The target is an L,D-TPase catalytic domain-containing protein from Alphaproteobacteria.

Target sequence: MRATVTSAGFLTLGHETFRAALGYGGIRAEKHEGDGGTPTGLLPLRTVLYRPDRQKAPICAVPVRALTREDGWCDDAGNASYNQLVRLPIDASAEALWREDGVYDIIGVLGWNDDPVRAGHGSAIFLHVARPDYAPTEGCIALAPDDLILVLAKGLTGILVV

Starting binder sequence: LLEMLRRMFHRLHARFIPLARIRRGLQRRLAAAKARRKEKKARKEIKRLRKQLRGVGAKMRKVARQMQKVFDRMQAAKRMMRALGLNQ

Predicted structure:
Amino acid sequence: MRATVTSAGFLTLGHETFRAALGYGGIRAEKHEGDGGTPTGLLPLRTVLYRPDRQKAPICAVPVRALTREDGWCDDAGNASYNQLVRLPIDASAEALWREDGVYDIIGVLGWNDDPVRAGHGSAIFLHVARPDYAPTEGCIALAPDDLILVLAKGLTGILVV
Amino acid sequence: LLEMLRRMFHRLHARFIPLARIRRGLQRRLAAAKARRKEKKARKEIKRLRKQLRGVGAKMRKVARQMQKVFDRMQAAKRMMRALGLNQ
């Protein structure tokens, strides 16, 4: 199933509607690394990563993998692994995915700038857990934890960002 | 009540989508004009496009506020039904 997200801050899937946090840079047609923007267009859901120490594997229509402490996401535009899952440590800038807070307890990897990867056009566009106040993200789409579990269980395969 | 609120939300959402598409088109035109900002004609177009973007943005914010109000009522109705056991 495909969800729709708008700048109004809602994700709709079938007959259901959920509050969503988006990037502080708004929805953008042309995204660049660090602009805080959520990219427009159809973003396929590639895989789901989850904290196995905090919850069971979510029910998903896409492959699911347990997150490890060594999992990172390379955001170094000059590195060959830019915008890819990497095993830490690496000799490049990378975001550690094993966080102390709960925002990466569940990560949906969205297909942005990944086929092919273009340096500097944006990295780490995820569907993840929202903060309790739905604070804007740096470009990701975020749902409350129970809403994210439900949306995945309903068979989410992509998000159309309008 | 809840089903009625869901329909209201969907109608507002359907009004929001065309506005979002208009805004996206204006943003693309603005980006193209900015690439040519040395030209007097392009600078005039930038000013016009910015005014149009403010207008559509205002309409979108109005619809989004209505969507938020309906959504809050939907959430309140869900909490009421759960507390009263009406989901059976």

All structures and effects on binding here are computed rather than measured, so they may be mistaken.

What does Q68R do to a glutamine in the binder's second helix that rests against target F10?

The mutation is predicted to be neutral, and the starting design remains the running best. The arginine still meets target F10 and also reaches target R19, where repulsion between like charges may cancel the value of the added contact.

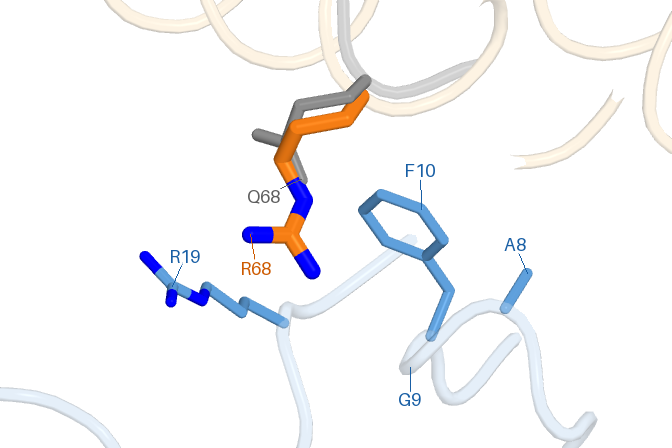
Q68R is shown with the old side chain in gray, the new one in orange, and target A8, G9, F10 and R19 in blue. Only one of the repeated predictions is pictured each time, with dashes for its possible hydrogen bonds; the text counts only contacts that most of the models share.

What about M67Q/Q68M, where binder M67 touches target A8 and F10, and binder Q68 touches target F10?

This variant is predicted to bind more tightly and becomes the running best. Binder Q67 keeps only target F10, while binder M68 spans target F10 and R19. Methionine may offer both a flexible nonpolar surface without a repelling charge, though neither mutation can be credited alone.

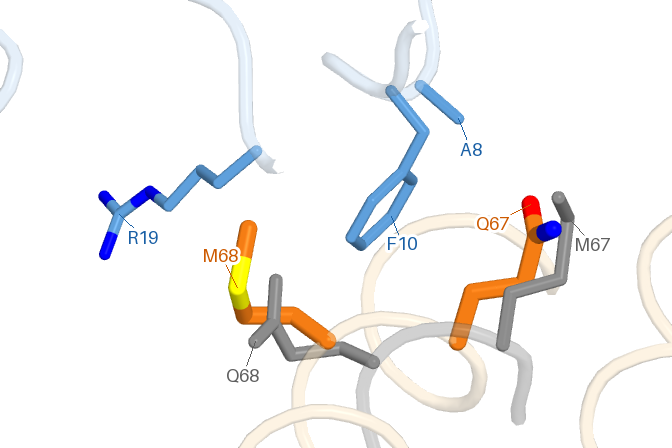
M67Q/Q68M is shown beside target A8, F10 and R19.

How does F9S/R24H fare in the first helix, where binder F9 lies against target F10 and T17, and binder R24 hydrogen-bonds to target T40 and the backbone of V162?

It is predicted to bind more weakly and is set aside. Binder S9 only grazes target T17, and binder H24 hardly reaches target A29. Binder H13 gains contacts with target T4, F10 and L11, but these apparently fall short. The missing aromatic ring is a plausible cause, although the mutations are not separated here.

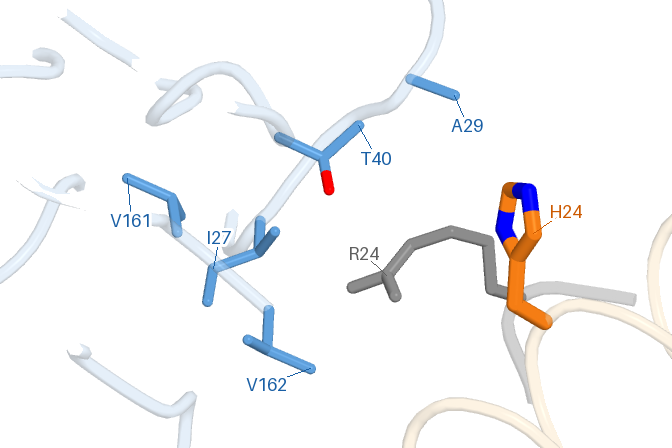
R24H is shown with target I27, A29, T40, V161 and V162.

What happens when A64Y puts a tyrosine in place of the second-helix alanine that sits against target A8?

The change is predicted to be strongly deleterious, so alanine stays. The tyrosine touches target A8 and F10, and binder R6 gains a salt bridge to target E16, while binder F16 loses target S7. The ring may be too bulky for this close approach, shifting how the helices sit.

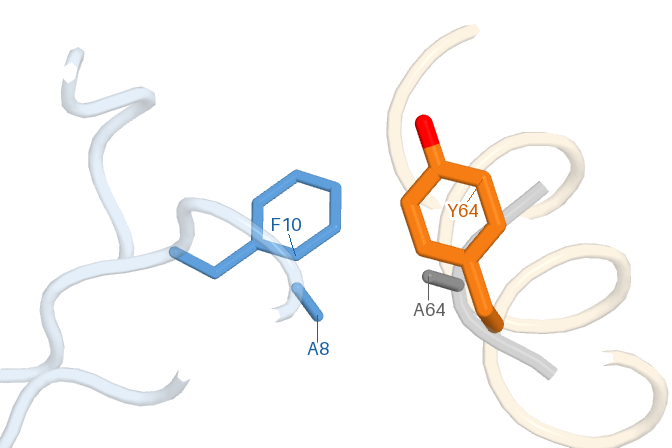
A64Y is shown next to target A8 and F10.

What follows from F9I/A20Q, given that binder F9 contacts target F10 and T17, and binder A20 just brushes target V162?

The pair is predicted to bind far more weakly and is not kept. The binder cannot be placed reliably on the target, so there are no contacts to explain the result. Loss of the ring, crowding near target V162, or both could be responsible.

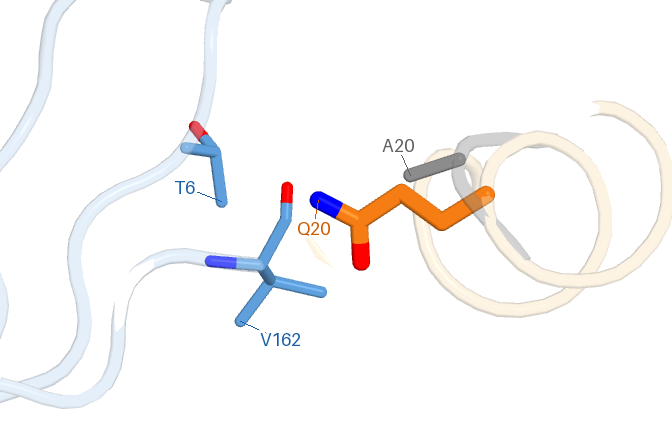
A20Q is shown near target T6 and V162, with the variant laid onto the earlier design's pose.

How does M68D affect the binder, whose methionine lies across target F10 and R19?

Much weaker binding is predicted, and methionine is retained. The aspartate forms a salt bridge with target R19, as does binder D72, but position 68 no longer touches target F10. Glutamine, arginine and methionine all reach that ring, which suggests that covering it matters more than pairing charges.

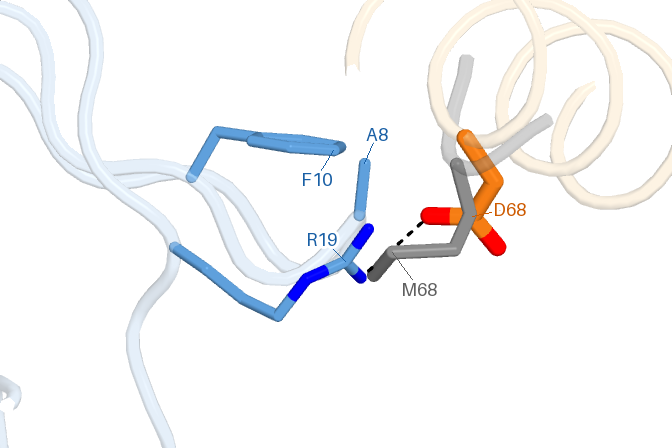
M68D is shown with target A8, F10 and R19.

What does R24V do, replacing the binder arginine that hydrogen-bonds to target T40 and the backbone of target V162?

It is predicted to be beneficial and joins the running best. The valine makes only light contact with target A29 and T40. Farther along the helix, however, binder Q27 now hydrogen-bonds to the backbone of target I27 and A29, and binder A31 meets target E30. Removing the long arginine may let this stretch settle against the target's loop.

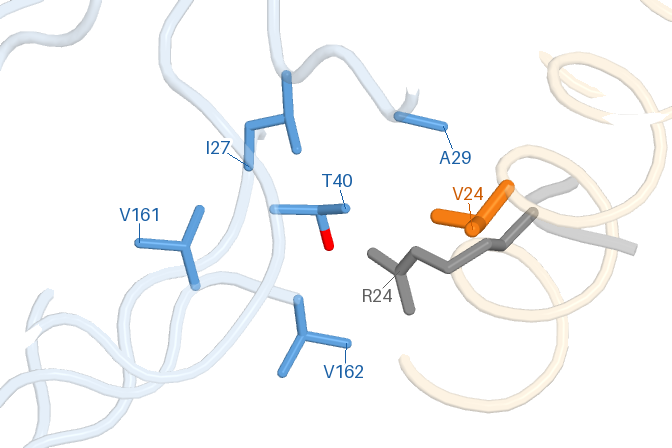
R24V is shown among target I27, A29, T40, V161 and V162.

And if V24E turns that valine, lightly touching target A29 and T40, into glutamate?

The predicted effect is neutral, so valine is carried forward. The glutamate leans on target T40 and binder R28 meets target A29, while binder R23 loses its hydrogen bond to the backbone of target I27. These changes may offset one another, and the position does not seem to require a nonpolar residue.

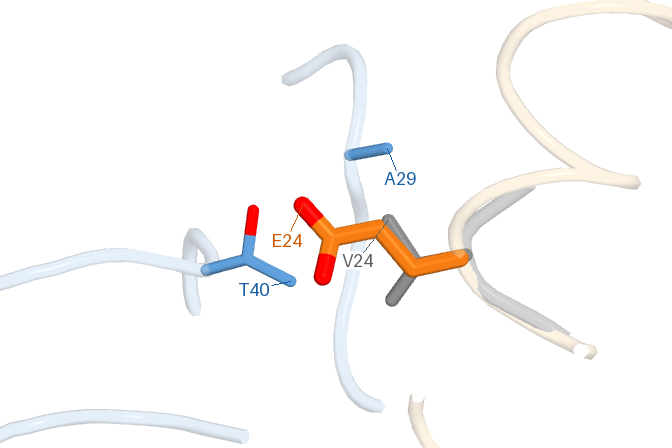
V24E is shown beside target A29 and T40.

What comes of H10F, at a first-helix histidine that has no lasting contact with the target in the running best?

The variant is predicted to bind more tightly and takes over as the running best. The new binder F10 lies against target T12 and H15. Its broad nonpolar ring probably buries surface that the more polar histidine leaves exposed, extending the patch beside binder F9.

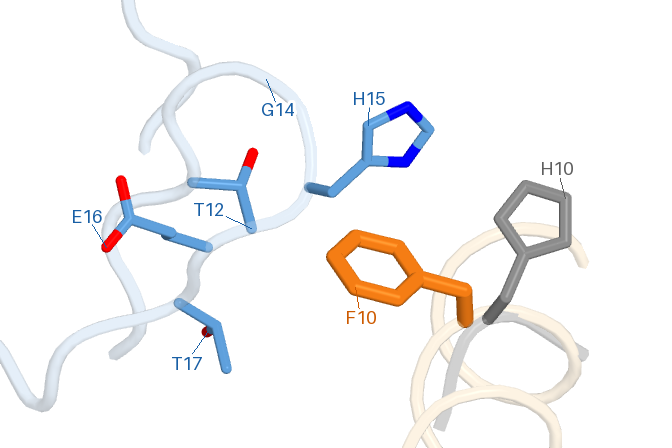
H10F is shown with target T12, G14, H15, E16 and T17.

What is the effect of F10Q/H13A, when binder F10 covers target T12 and H15, and binder H13 skims target T4, T6 and T12?

Together the mutations are predicted to be deleterious, and neither is kept. Both new side chains lack a stable contact with the target, and binder F71 loses target F18. This fits a useful role for the ring at binder position 10, though removing H13 may also contribute.

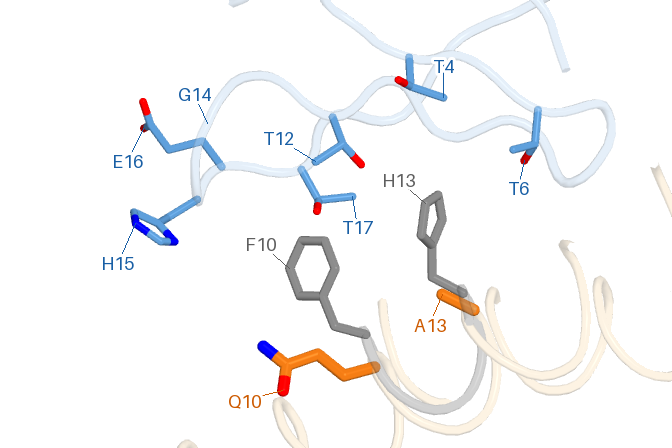
F10Q/H13A is shown with target residues including T4, T6, T12 and H15.

How does the binder respond to I17Q, at a first-helix isoleucine nestled against target V162?

It is predicted to bind more weakly, so isoleucine remains. The glutamine makes only glancing contact with target T4, T6 and V162. A polar amide is probably a poorer partner for valine than a branched hydrocarbon is.

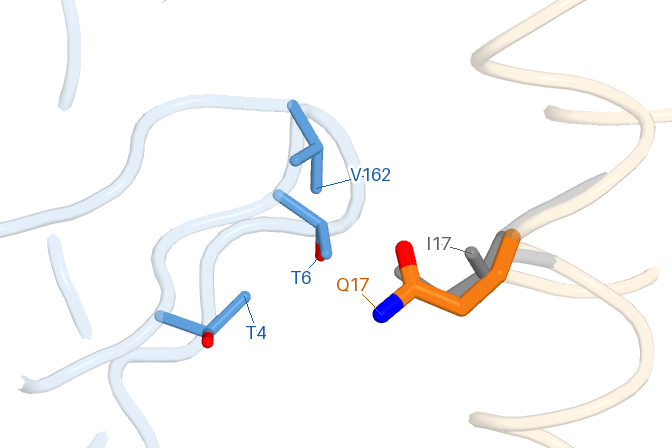
I17Q is shown near target T4, T6 and V162.

What does F16L change, where the binder's ring stretches over target T6, S7 and A8?

Predicted binding is about the same, and the running best keeps phenylalanine. Leucine retains only the contact with target T6. Nonpolar cover of that threonine may be most of what this position supplies.

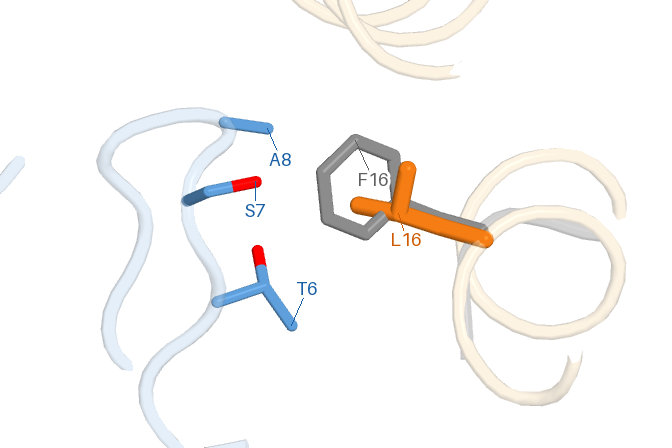
F16L is shown against target T6, S7 and A8.

What about R6L, at an arginine early in the binder's first helix that just reaches target H15?

This mutation is predicted to be neutral and is not adopted. Leucine touches target H15 just as faintly. The position probably lies at the rim of the interface, where neither side chain contributes much.

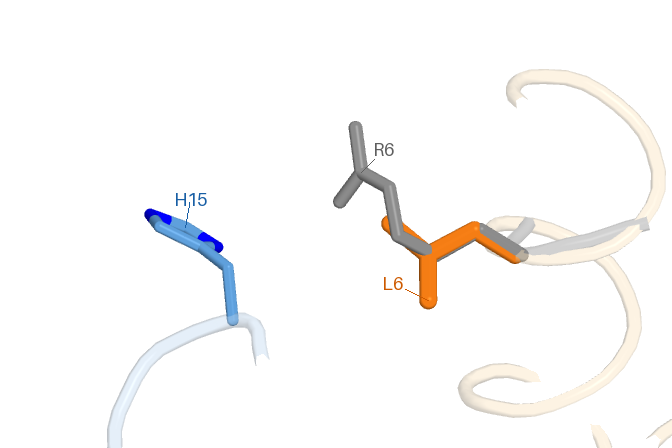
R6L is shown next to target H15.

What happens with F9D, which swaps the binder ring lying on target F10 and T17 for an aspartate?

The variant is predicted to bind far more weakly and is dropped. No dependable bound arrangement emerges, so its contacts are unknown. A short charged group would probably be costly to remove from water and could not replace the ring's nonpolar surface.

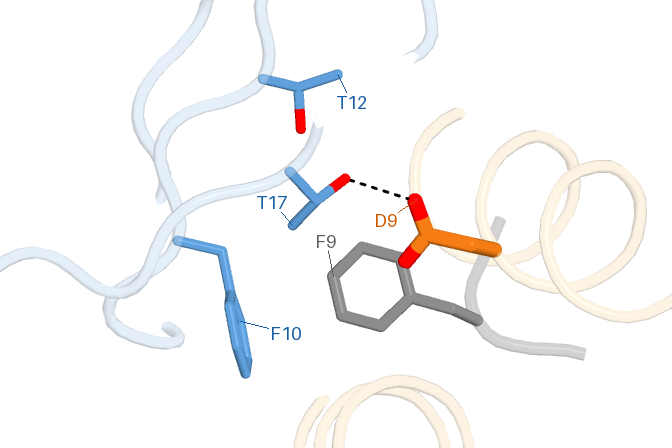
F9D is shown with target F10, T12 and T17.

How does F9L compare, putting leucine where that same binder phenylalanine meets target F10 and T17?

It too is predicted to be strongly deleterious, leaving the running best unchanged. Leucine holds on to target T17 but misses target F10, and binder F71 loses target T17 and F18. Being nonpolar seems insufficient here: the ring's size and flat shape may both reach the target and support the neighboring contacts.

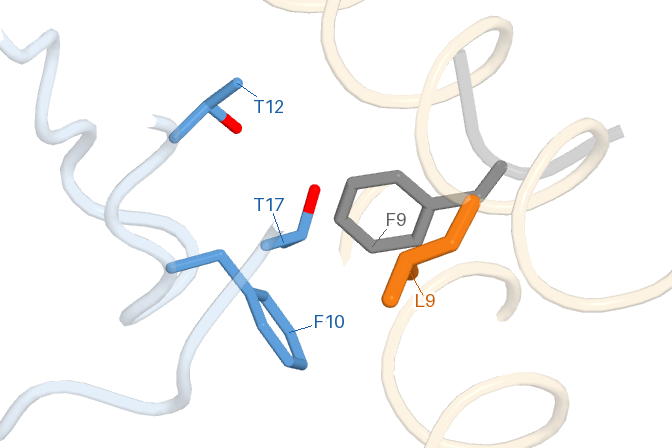
F9L is shown beside target F10, T12 and T17.

What results from R28V/Q67F, where binder R28 grazes target A29 and T40, and binder Q67 rests on target F10?

Binding is predicted to be much weaker, and the pair is discarded. Binder V28 keeps a faint touch on target A29, while binder F67 contacts target A8 and F10. These contacts do not explain so large a loss. A rigid ring might crowd the area near target A8, but either mutation could be responsible.

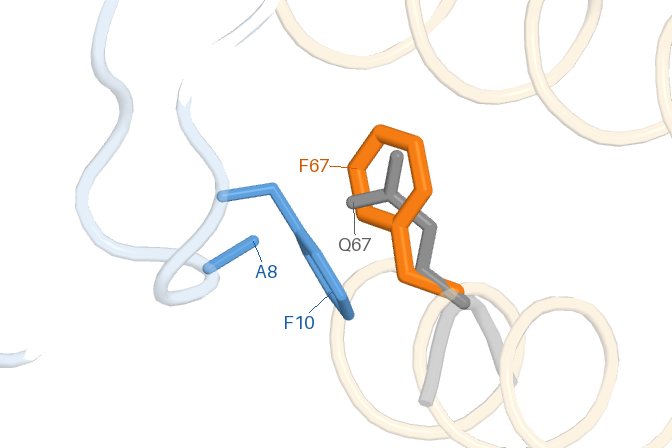
Q67F is shown with target A8 and F10.

Which design comes out best overall?

It carries H10F/R24V/M67Q/Q68M and is predicted to bind far more tightly than the start, with a confidently modelled interface.

Final binder sequence: LLEMLRRMFFRLHARFIPLARIRVGLQRRLAAAKARRKEKKARKEIKRLRKQLRGVGAKMRKVARQQMKVFDRMQAAKRMMRALGLNQ

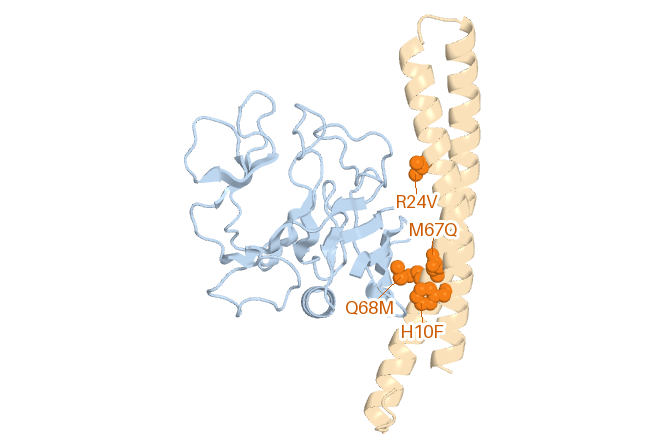
The whole final complex is shown with the target in pale blue, the binder in pale orange, and the side chains that differ from the start as orange spheres.

What, then, does this target want from a binder?

The predictions favor nonpolar cover of the target's strands around F10, T12 and T17. Phenylalanine at binder position 9 is the clearest preference, and another at position 10 extends the patch to target H15. From the second helix, binder F71 contacts target F10, T17, F18 and R19, though no variant tests it. The favored pairing of binder Q67 and M68 also borders target F10, with position 68 apparently needing enough length to reach it.

Elsewhere on the binder, the predictions favor a small residue at 64, phenylalanine or leucine at 16, and nonpolar isoleucine at 17 against target V162. At binder position 24, valine or glutamate is preferred to arginine, perhaps because this lets binder Q27 hydrogen-bond to the backbone of the target's loop.

The changes to avoid, by these predictions, are removing the ring at binder position 9, making 17 polar, adding bulk near target A8, and trading contact with target F10 for a salt bridge to target R19.